Changes to a nanobody designed against LSm5

The target was U6 snRNA-associated Sm-like protein LSm5: ELVDKCIGSRIHIVMKSDKEIVGTLLGFDDFVNMVLEDVTEFEITPEGRRITKLDQILLNGNNITMLVPGGEGP

The starting binder was a 122-residue nanobody: EVQLVESGGGLVQPGRSLTLSCAASGFTLSDYVMGWYRQAPGKQRELVALIFYGLTLYADSVKGRFTISRDNAKNSIYLQMNSLRPEDTALYYCAKLSYFSGYATVADVDYWGQGTQVTVSS

Predicted structure:
């Protein structure tokens, strides 16, 4: 329901790992698996943030802890 | 041992259809992002379509003409190619993508098949 409103918009995803994802949501399924584009990955390490730019990803919903509409990142 | 075996390629006239198949062994195909890529002569290998559970992703150049699908019982994926054009001529590869941190990127191919040639010509 909330994810439906985010299609076509930026979304911030907190993973079970030490990673966070910001990207434009293109679609999702009943298991909250997602297709994202224009993705930035943030990894929070003791030494600071590691930032990786990605084009498109397919994300497994099982690894998501939190979804934040608006998608600005940490 | 992981193996991906493509079939179904051939020579066809423009406007016709082909169905490509990829049989996977050595792993459960439905656990991974799977896809089709293609490489035309003199060009870089490019994404055609991906499938993961209920999600699909298509290159803009094939949207509306190509459909990726999966048959879990046969551990196989398929590419239905309709309205074929000469620019679809390429070697088509089945691919299994890497999947470590909860996502897969289009660049992170773990295994490739040997490819099946599709030639669209008058």
């Amino acid at each position: 329901e909330l994810v439906d409103k985010c299609i076509g918009s930026r979304i911030h995803i907190v993973m079970k790992s030490d990673k966070e994802i910001v990207g434009t949501l293109l679609g999702f399924d009943d298991f909250v698996n997602m297709v994202l584009e224009d993705v930035t990955e943030f990894e929070i390490t003791p030494e600071g943030r590691r930032i990786t730019k990605l084009d498109q990803i397919l994300l497994n919903g099982n690894n998501i802890t939190m979804l934040v509409p608006g998608g600005e990142g940490p | 041992e992981v193996q991906l075996v493509e079939s179904g390629g051939g020579l066809v006239q423009p406007g016709r259809s082909l169905t490509l198949s990829c049989a996977a062994s050595g792993f459960t195909l439905s656990d991974y992002v799977m896809g089709w890529y293609r490489q035309a002569p003199g060009k870089q290998r490019e994404l055609v379509a991906l499938i993961f559970y209920g999600l699909t992703l298509y290159a803009d150049s094939v949207k509306g003409r190509f459909t990726i699908s999966r048959d879990n019982a046969k551990n196989s994926i398929y590419l239905q190619m309709n309205s074929l054009r000469p620019e679809d001529t390429a070697l088509y590869y089945c691919a299994k993508l890497s999947y470590f941190s909860g996502y897969a990127t289009v660049a992170d191919v773990d295994y490739w098949g040997q490819g099946t040639q599709v030639t669209v010509s008058s």

All structures and effects described here were predicted, and none was measured. Numbering runs sequentially along each chain and follows no antibody scheme.

The site lay mostly on the target's strands. In the starting model, CDR3 ran alongside target residues L54 to N60, with binder G102 and A104 hydrogen bonded, backbone to backbone, to target N60 and L58. CDR2 covered the neighboring surface, where binder L55 lay against target F28, D29 and N33 to V35. Each candidate was made from, and compared with, the best design so far, called the parent sequence.

1. The predicted affinity conferred by Y99->V/V106->S trailed that of the parent sequence. In CDR3, Y99 had rested against target N60 and hydrogen bonded to it, while V106 only grazed target Q56. Valine has neither the reach nor the hydroxyl of tyrosine, which may explain the loss, although the two changes were not separated.

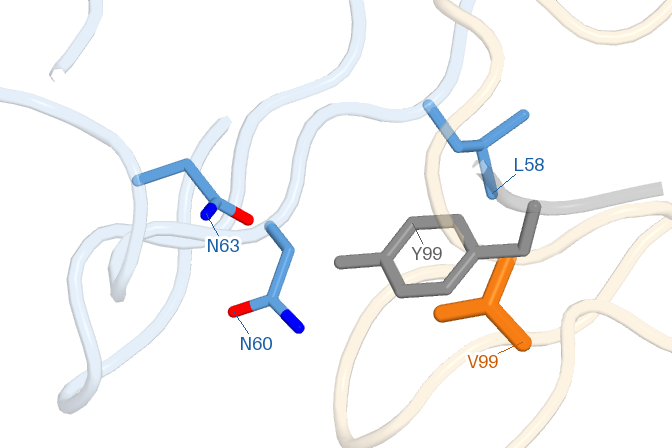
Y99->V near target L58, N60 and N63, with the old side chain gray, the new one orange and target residues blue. Throughout, dashed lines are the polar contacts of just the one model drawn; only those that persist from model to model count as bonds in the text.

2. Y103->F weakened predicted binding to the target. This CDR3 tyrosine had sat among target L54, I57 and L59 and hydrogen bonded to target E41. Phenylalanine keeps the ring but lacks the hydroxyl, so that bond may have mattered in this version of the loop. The candidate could not be placed reliably enough to check.

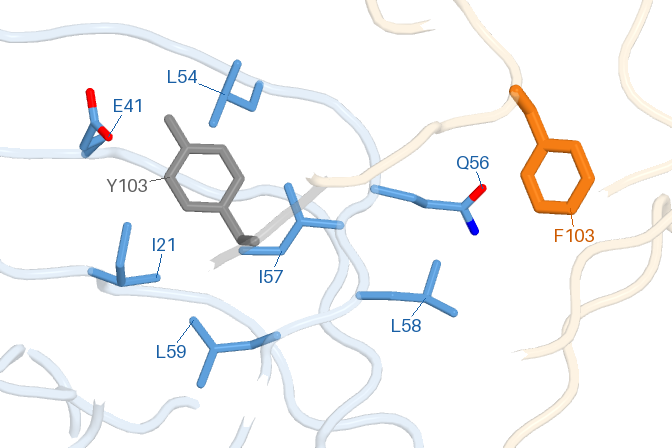
Y103->F with target E41, L54, I57 and L59.

3. Y53->L was computed to be unfavorable for binding. Y53, in CDR2, had only brushed target D29 and N33, so its contacts did not explain the result. The ring may have helped shape its own loop.

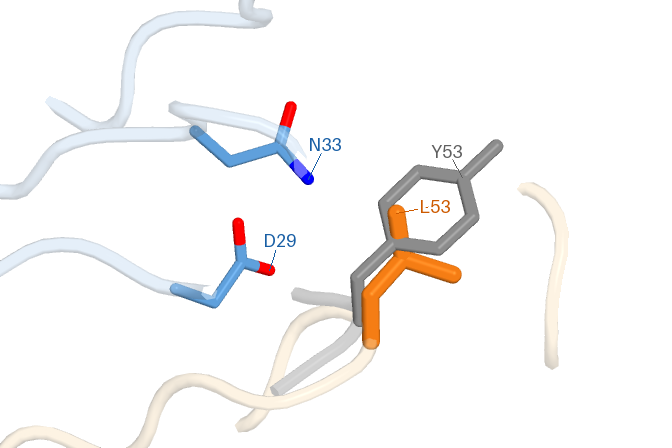
Y53->L beside target D29 and N33.

4. Basically, L57->N pushed predicted binding far downward. Binder L57, in CDR2, had lain against target V35 and Q56. Asparagine is about the size of leucine but polar, and burying its amide against a valine would probably give up hydrogen bonds to water with little in return.

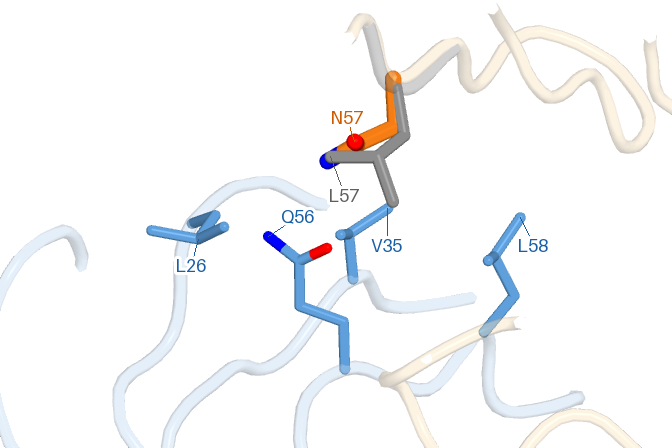
L57->N with target L26, V35, Q56 and L58.

5. With A104->G on the binder, modelled affinity roughly matched that of the parent sequence. The backbone bond from position 104 to target L58 disappeared, as did the contacts of binder V33 with target L58 and binder Y99 with target N60. In exchange, binder L57 reached target I57 and L58, and Y99 made a backbone hydrogen bond to target N63. Gains and losses apparently balanced, and the change was not kept.

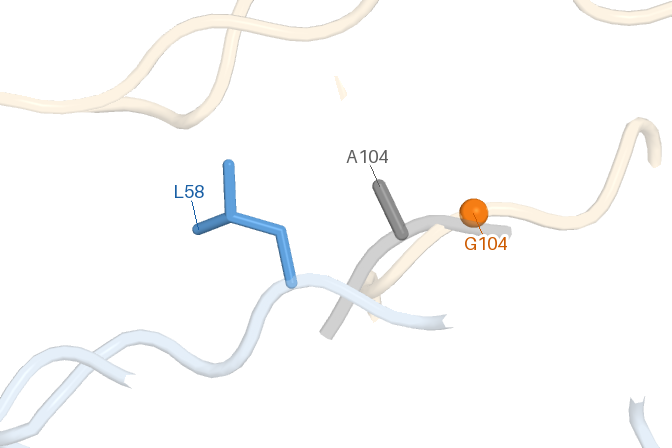
A104->G next to target L58.

6. For V33->Y/Y53->R, the predicted verdict was an impaired binder. V33, in CDR1, had touched target L58, where a tyrosine may have been too bulky. Arginine at 53 could in principle pair with target D29, but no dependable model of the complex emerged, and either change could have been responsible.

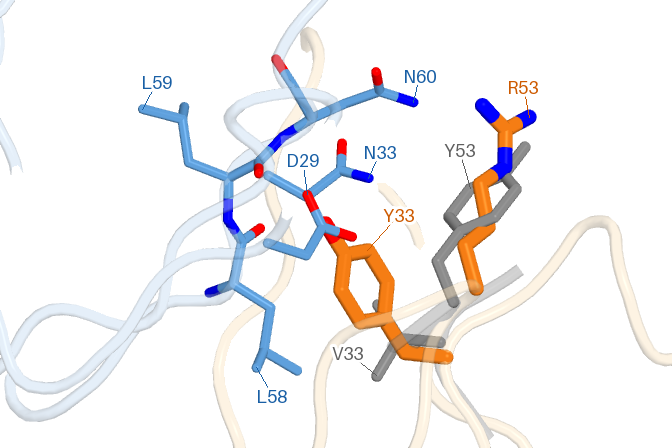
V33->Y/Y53->R with target D29, N33 and L58.

7. The affinity computed for Y53->I/L57->N fell far short of the parent sequence's. These CDR2 changes removed the ring near target D29 and N33 and again put an amide where leucine had met target V35. L57->N alone had caused a large drop, and isoleucine at 53 did not rescue it.

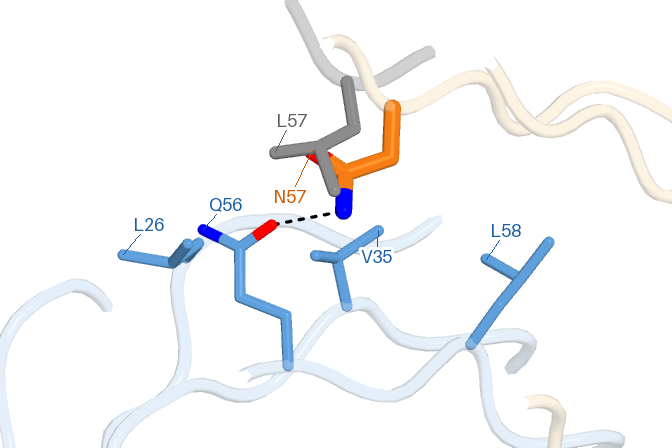
L57->N near target V35 and Q56.

8. F52->L/L57->D greatly weakened modelled binding. Binder F52 had spread its ring across target N33, L58 and N60, a surface that leucine would probably cover less fully. Aspartate at 57 brought a charge to the nonpolar contact with target V35. Both were plausible costs, and their shares could not be told apart.

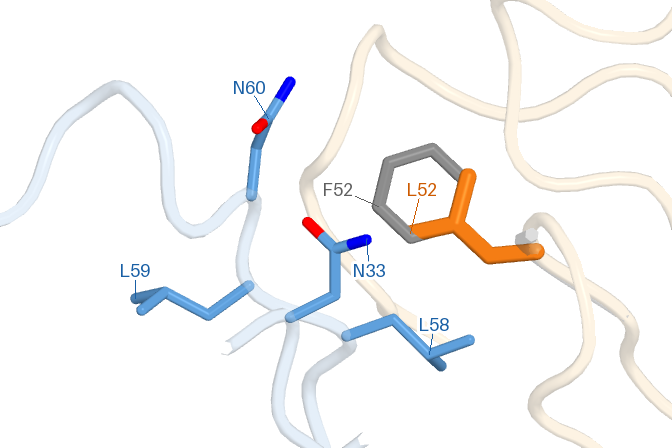
F52->L with target N33, L58, L59 and N60.

9. Y53->I/L57->N/Y103->R was predicted to be highly unfavorable for binding. Arginine at 103 might have paired with target E41, but it also replaced a ring that had lain on target L54, I57 and L59. The other two changes had already fared very badly in candidate 7, so little could be concluded about the arginine itself.

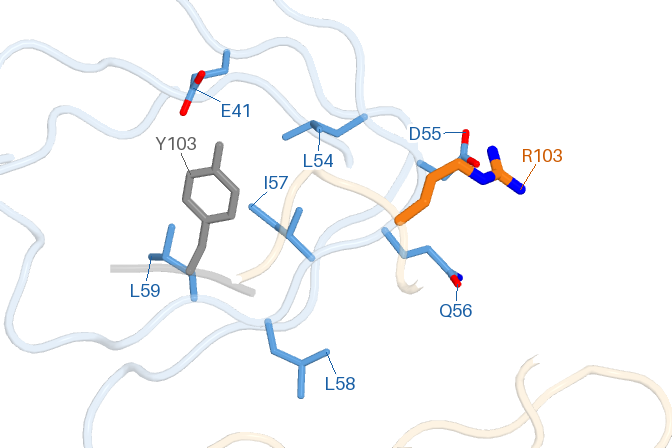
Y103->R among target E41, L54, I57 and L59.

10. S101->E/T105->W pushed predicted binding upward, and this candidate became the parent sequence. At CDR3 position 101, serine's hydrogen bond to target K19 gave way to a salt bridge, although the glutamate also came near the like charge of target E43. W105 kept threonine's contacts with target L54 and I57 and added a hydrogen bond to target D55. An indole offers a broad nonpolar face and a hydrogen bond donor, which seemed to suit this mixed surface. Neither change was tried alone, so the credit belonged to the pair.

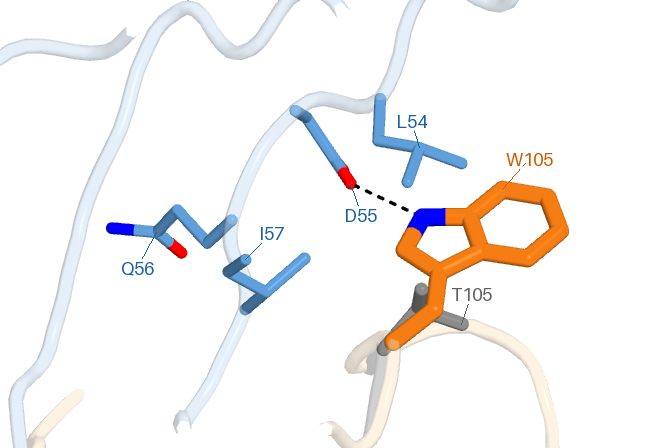
T105->W with target L54, D55, Q56 and I57.

11. With V33->Y/Y103->V, computed affinity decreased sharply relative to the parent sequence. Y103 had been lodged among target I21, L54, I57 and L59 while bonding to target E41. Valine could not make that bond and was probably too short to fill the space. Tyrosine at 33 may also have crowded target L58, as suspected in candidate 6.

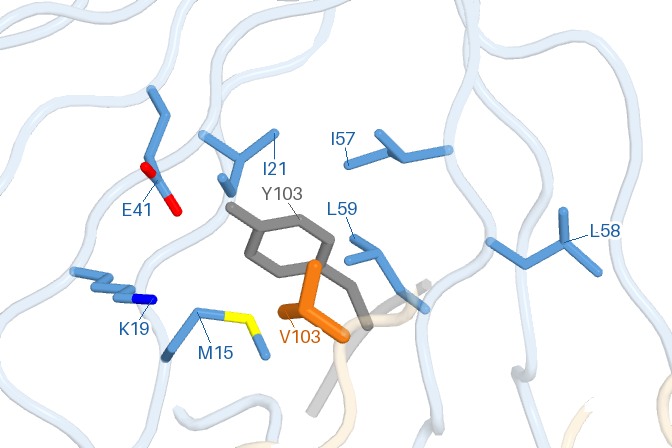
Y103->V near target I21, E41, I57 and L59.

12. For A104->Y, the prediction was an improved binder, and the change was carried forward. Tyrosine kept alanine's backbone bond to target L58 and gained no contact of its own. Elsewhere, binder Y53 settled against target F31, while binder L50 left target L58 and binder Y99 lost its hydrogen bond to target N60. The benefit may have come from a shift in how the nanobody sat, but the contacts gave no clear explanation.

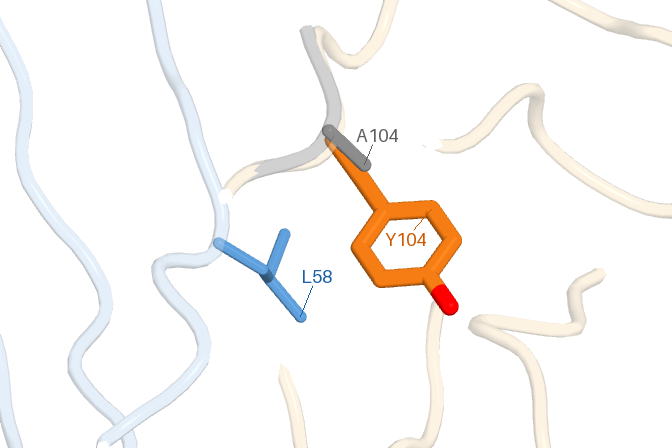
A104->Y next to target L58.

13. The affinity expected from Y53->L/Y103->F/Y104->A trailed that of the parent sequence by a wide margin. The changes removed the ring that now met target F31, the hydroxyl that bonded to target E41, and the newly adopted tyrosine at 104. Each incoming residue had done worse than tyrosine in an earlier single comparison, so any of them could have contributed.

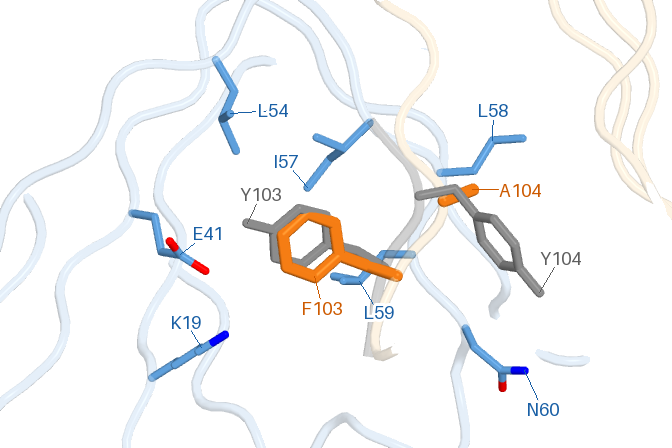
Y103->F/Y104->A with target E41, L54, I57, L58 and L59.

14. Y53->L/Y103->F severely weakened predicted binding. Y104 stayed in place here, so its removal was not needed for a drop as large as in candidate 13. Giving up both the aromatic contact with target F31 and the bond to target E41 may have loosened CDR2 and CDR3 together, though the candidate's placement was too uncertain to show it.

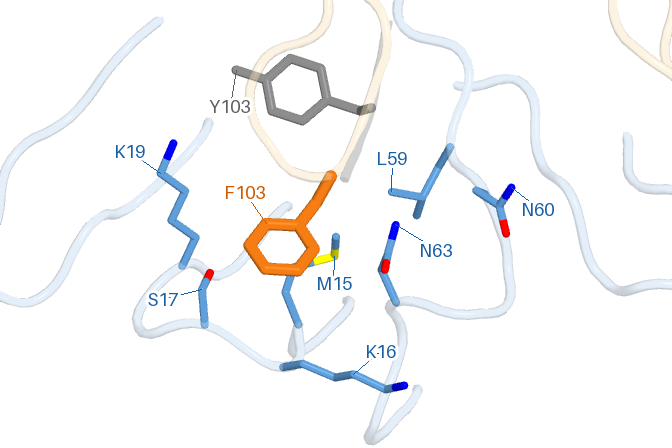
Y103->F with target M15, K19, L59 and N60.

15. Y53->H/Y103->K/V106->F was modelled as strongly unfavorable for binding. In the parent sequence, V106 had lain against target Q56 and paired with its backbone, an arrangement that a bulky phenylalanine might disturb. Lysine replaced the ring on target L54, I57 and L59 with a flexible, charged chain, and histidine offered target F31 a smaller, more polar partner. No one change could be singled out.

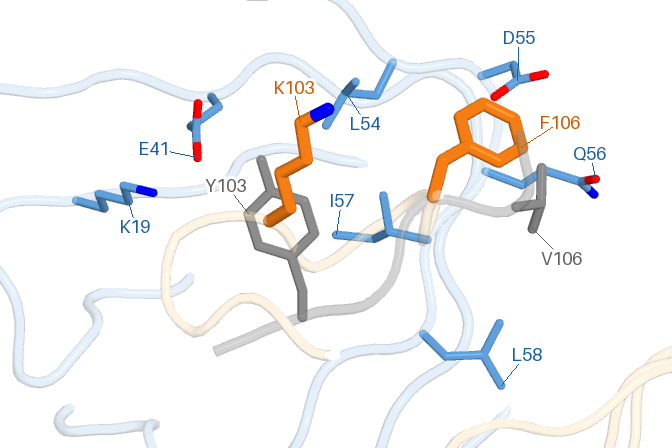
Y103->K/V106->F near target E41, L54, Q56 and I57.

16. S98->R/Y103->F/Y104->A moved predicted binding upward, and all three changes entered the parent sequence. F103 lost the bond to target E41 and lay among nonpolar target residues I21, L54, I57 and L59, while A104 kept the backbone bond to target L58. Binder F52 regained target L58, and binder Y99 its hydrogen bond to target N60. Binder Y53 left target F31, and binder E101 lost its salt bridge to target K19. Position 98 made no lasting contact with the target as either serine or arginine. Since F103 and A104 had each done worse than tyrosine before, R98 may have altered the CDR3 conformation in a way that suited them. It was never tried alone, however, and the contacts did not settle the matter.

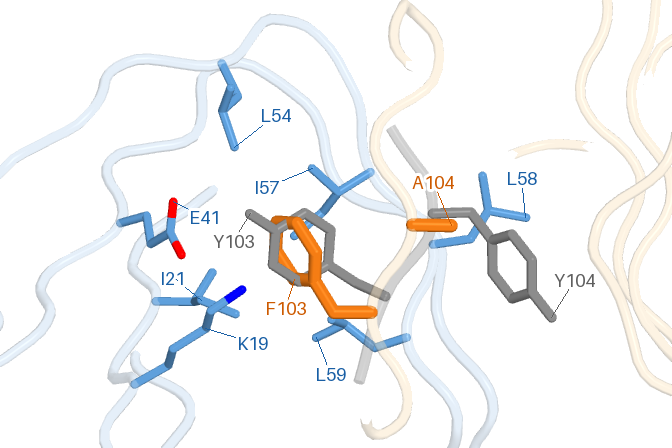
Y103->F/Y104->A with target I21, E41, L54, I57, L58 and L59.

17. With F52->W, predicted affinity decreased relative to the parent sequence. Tryptophan kept the contacts with target N33, L58 and N60 and also reached target L59, but binder Y99 lost its hydrogen bond to N60. The larger ring may have disturbed the fit around that asparagine by more than the added contact was worth, and F52 was retained.

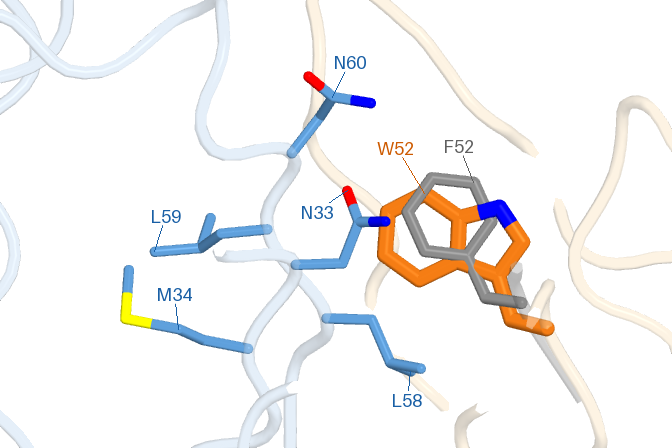
F52->W among target N33, M34, L58, L59 and N60.

The best design overall was candidate 16: EVQLVESGGGLVQPGRSLTLSCAASGFTLSDYVMGWYRQAPGKQRELVALIFYGLTLYADSVKGRFTISRDNAKNSIYLQMNSLRPEDTALYYCAKLRYFEGFAWVADVDYWGQGTQVTVSS

It differed from the start by S98->R/S101->E/Y103->F/T105->W, all in CDR3. It was predicted to bind far better than the starting nanobody, and its interface was modelled with confidence.

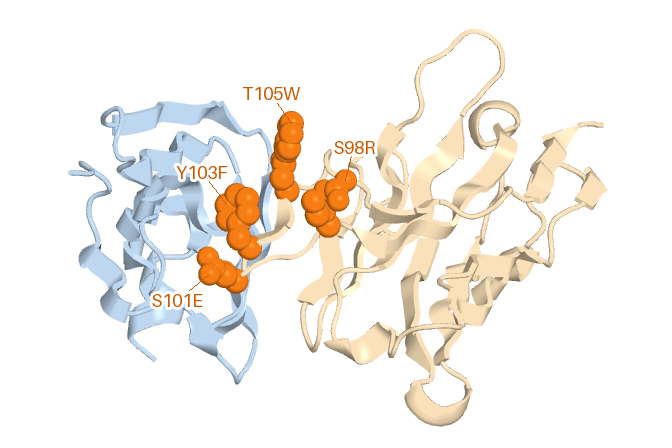
The final complex, with the target pale blue, the binder pale orange and the side chains that differ from the start as orange spheres.

Taken together, the predictions favored a CDR3 that paired with the target's backbone, through binder G102, A104 and V106 against target N60, L58 and Q56. They favored an aromatic ring at 103 for the nonpolar patch of target I21, L54, I57 and L59, with the choice of tyrosine or phenylalanine depending on the surrounding sequence. Phenylalanine did well only in the candidate that also carried R98. Tryptophan at 105, over target L54 and I57 and bonded to D55, was favored together with glutamate at 101. That glutamate ended up against target S17 with a backbone hydrogen bond to target N63, so its salt bridge appeared dispensable. Binder Y99 supplied a hydrogen bond to target N60.

Outside CDR3, the predictions favored keeping the starting residues: binder V33 and F52 on target L58, a nonpolar L57 on target V35 and Q56, and tyrosine at 53 despite its sparse contacts. Binder G54 and L55 also carried the interface around target D29 but were never varied. The clearest thing to avoid was a polar or charged residue at binder position 57, followed by leucine at 53 and tryptophan at 52. Nonaromatic residues at 103 and tyrosine at 33 were also disfavored, although they were tried only alongside other changes.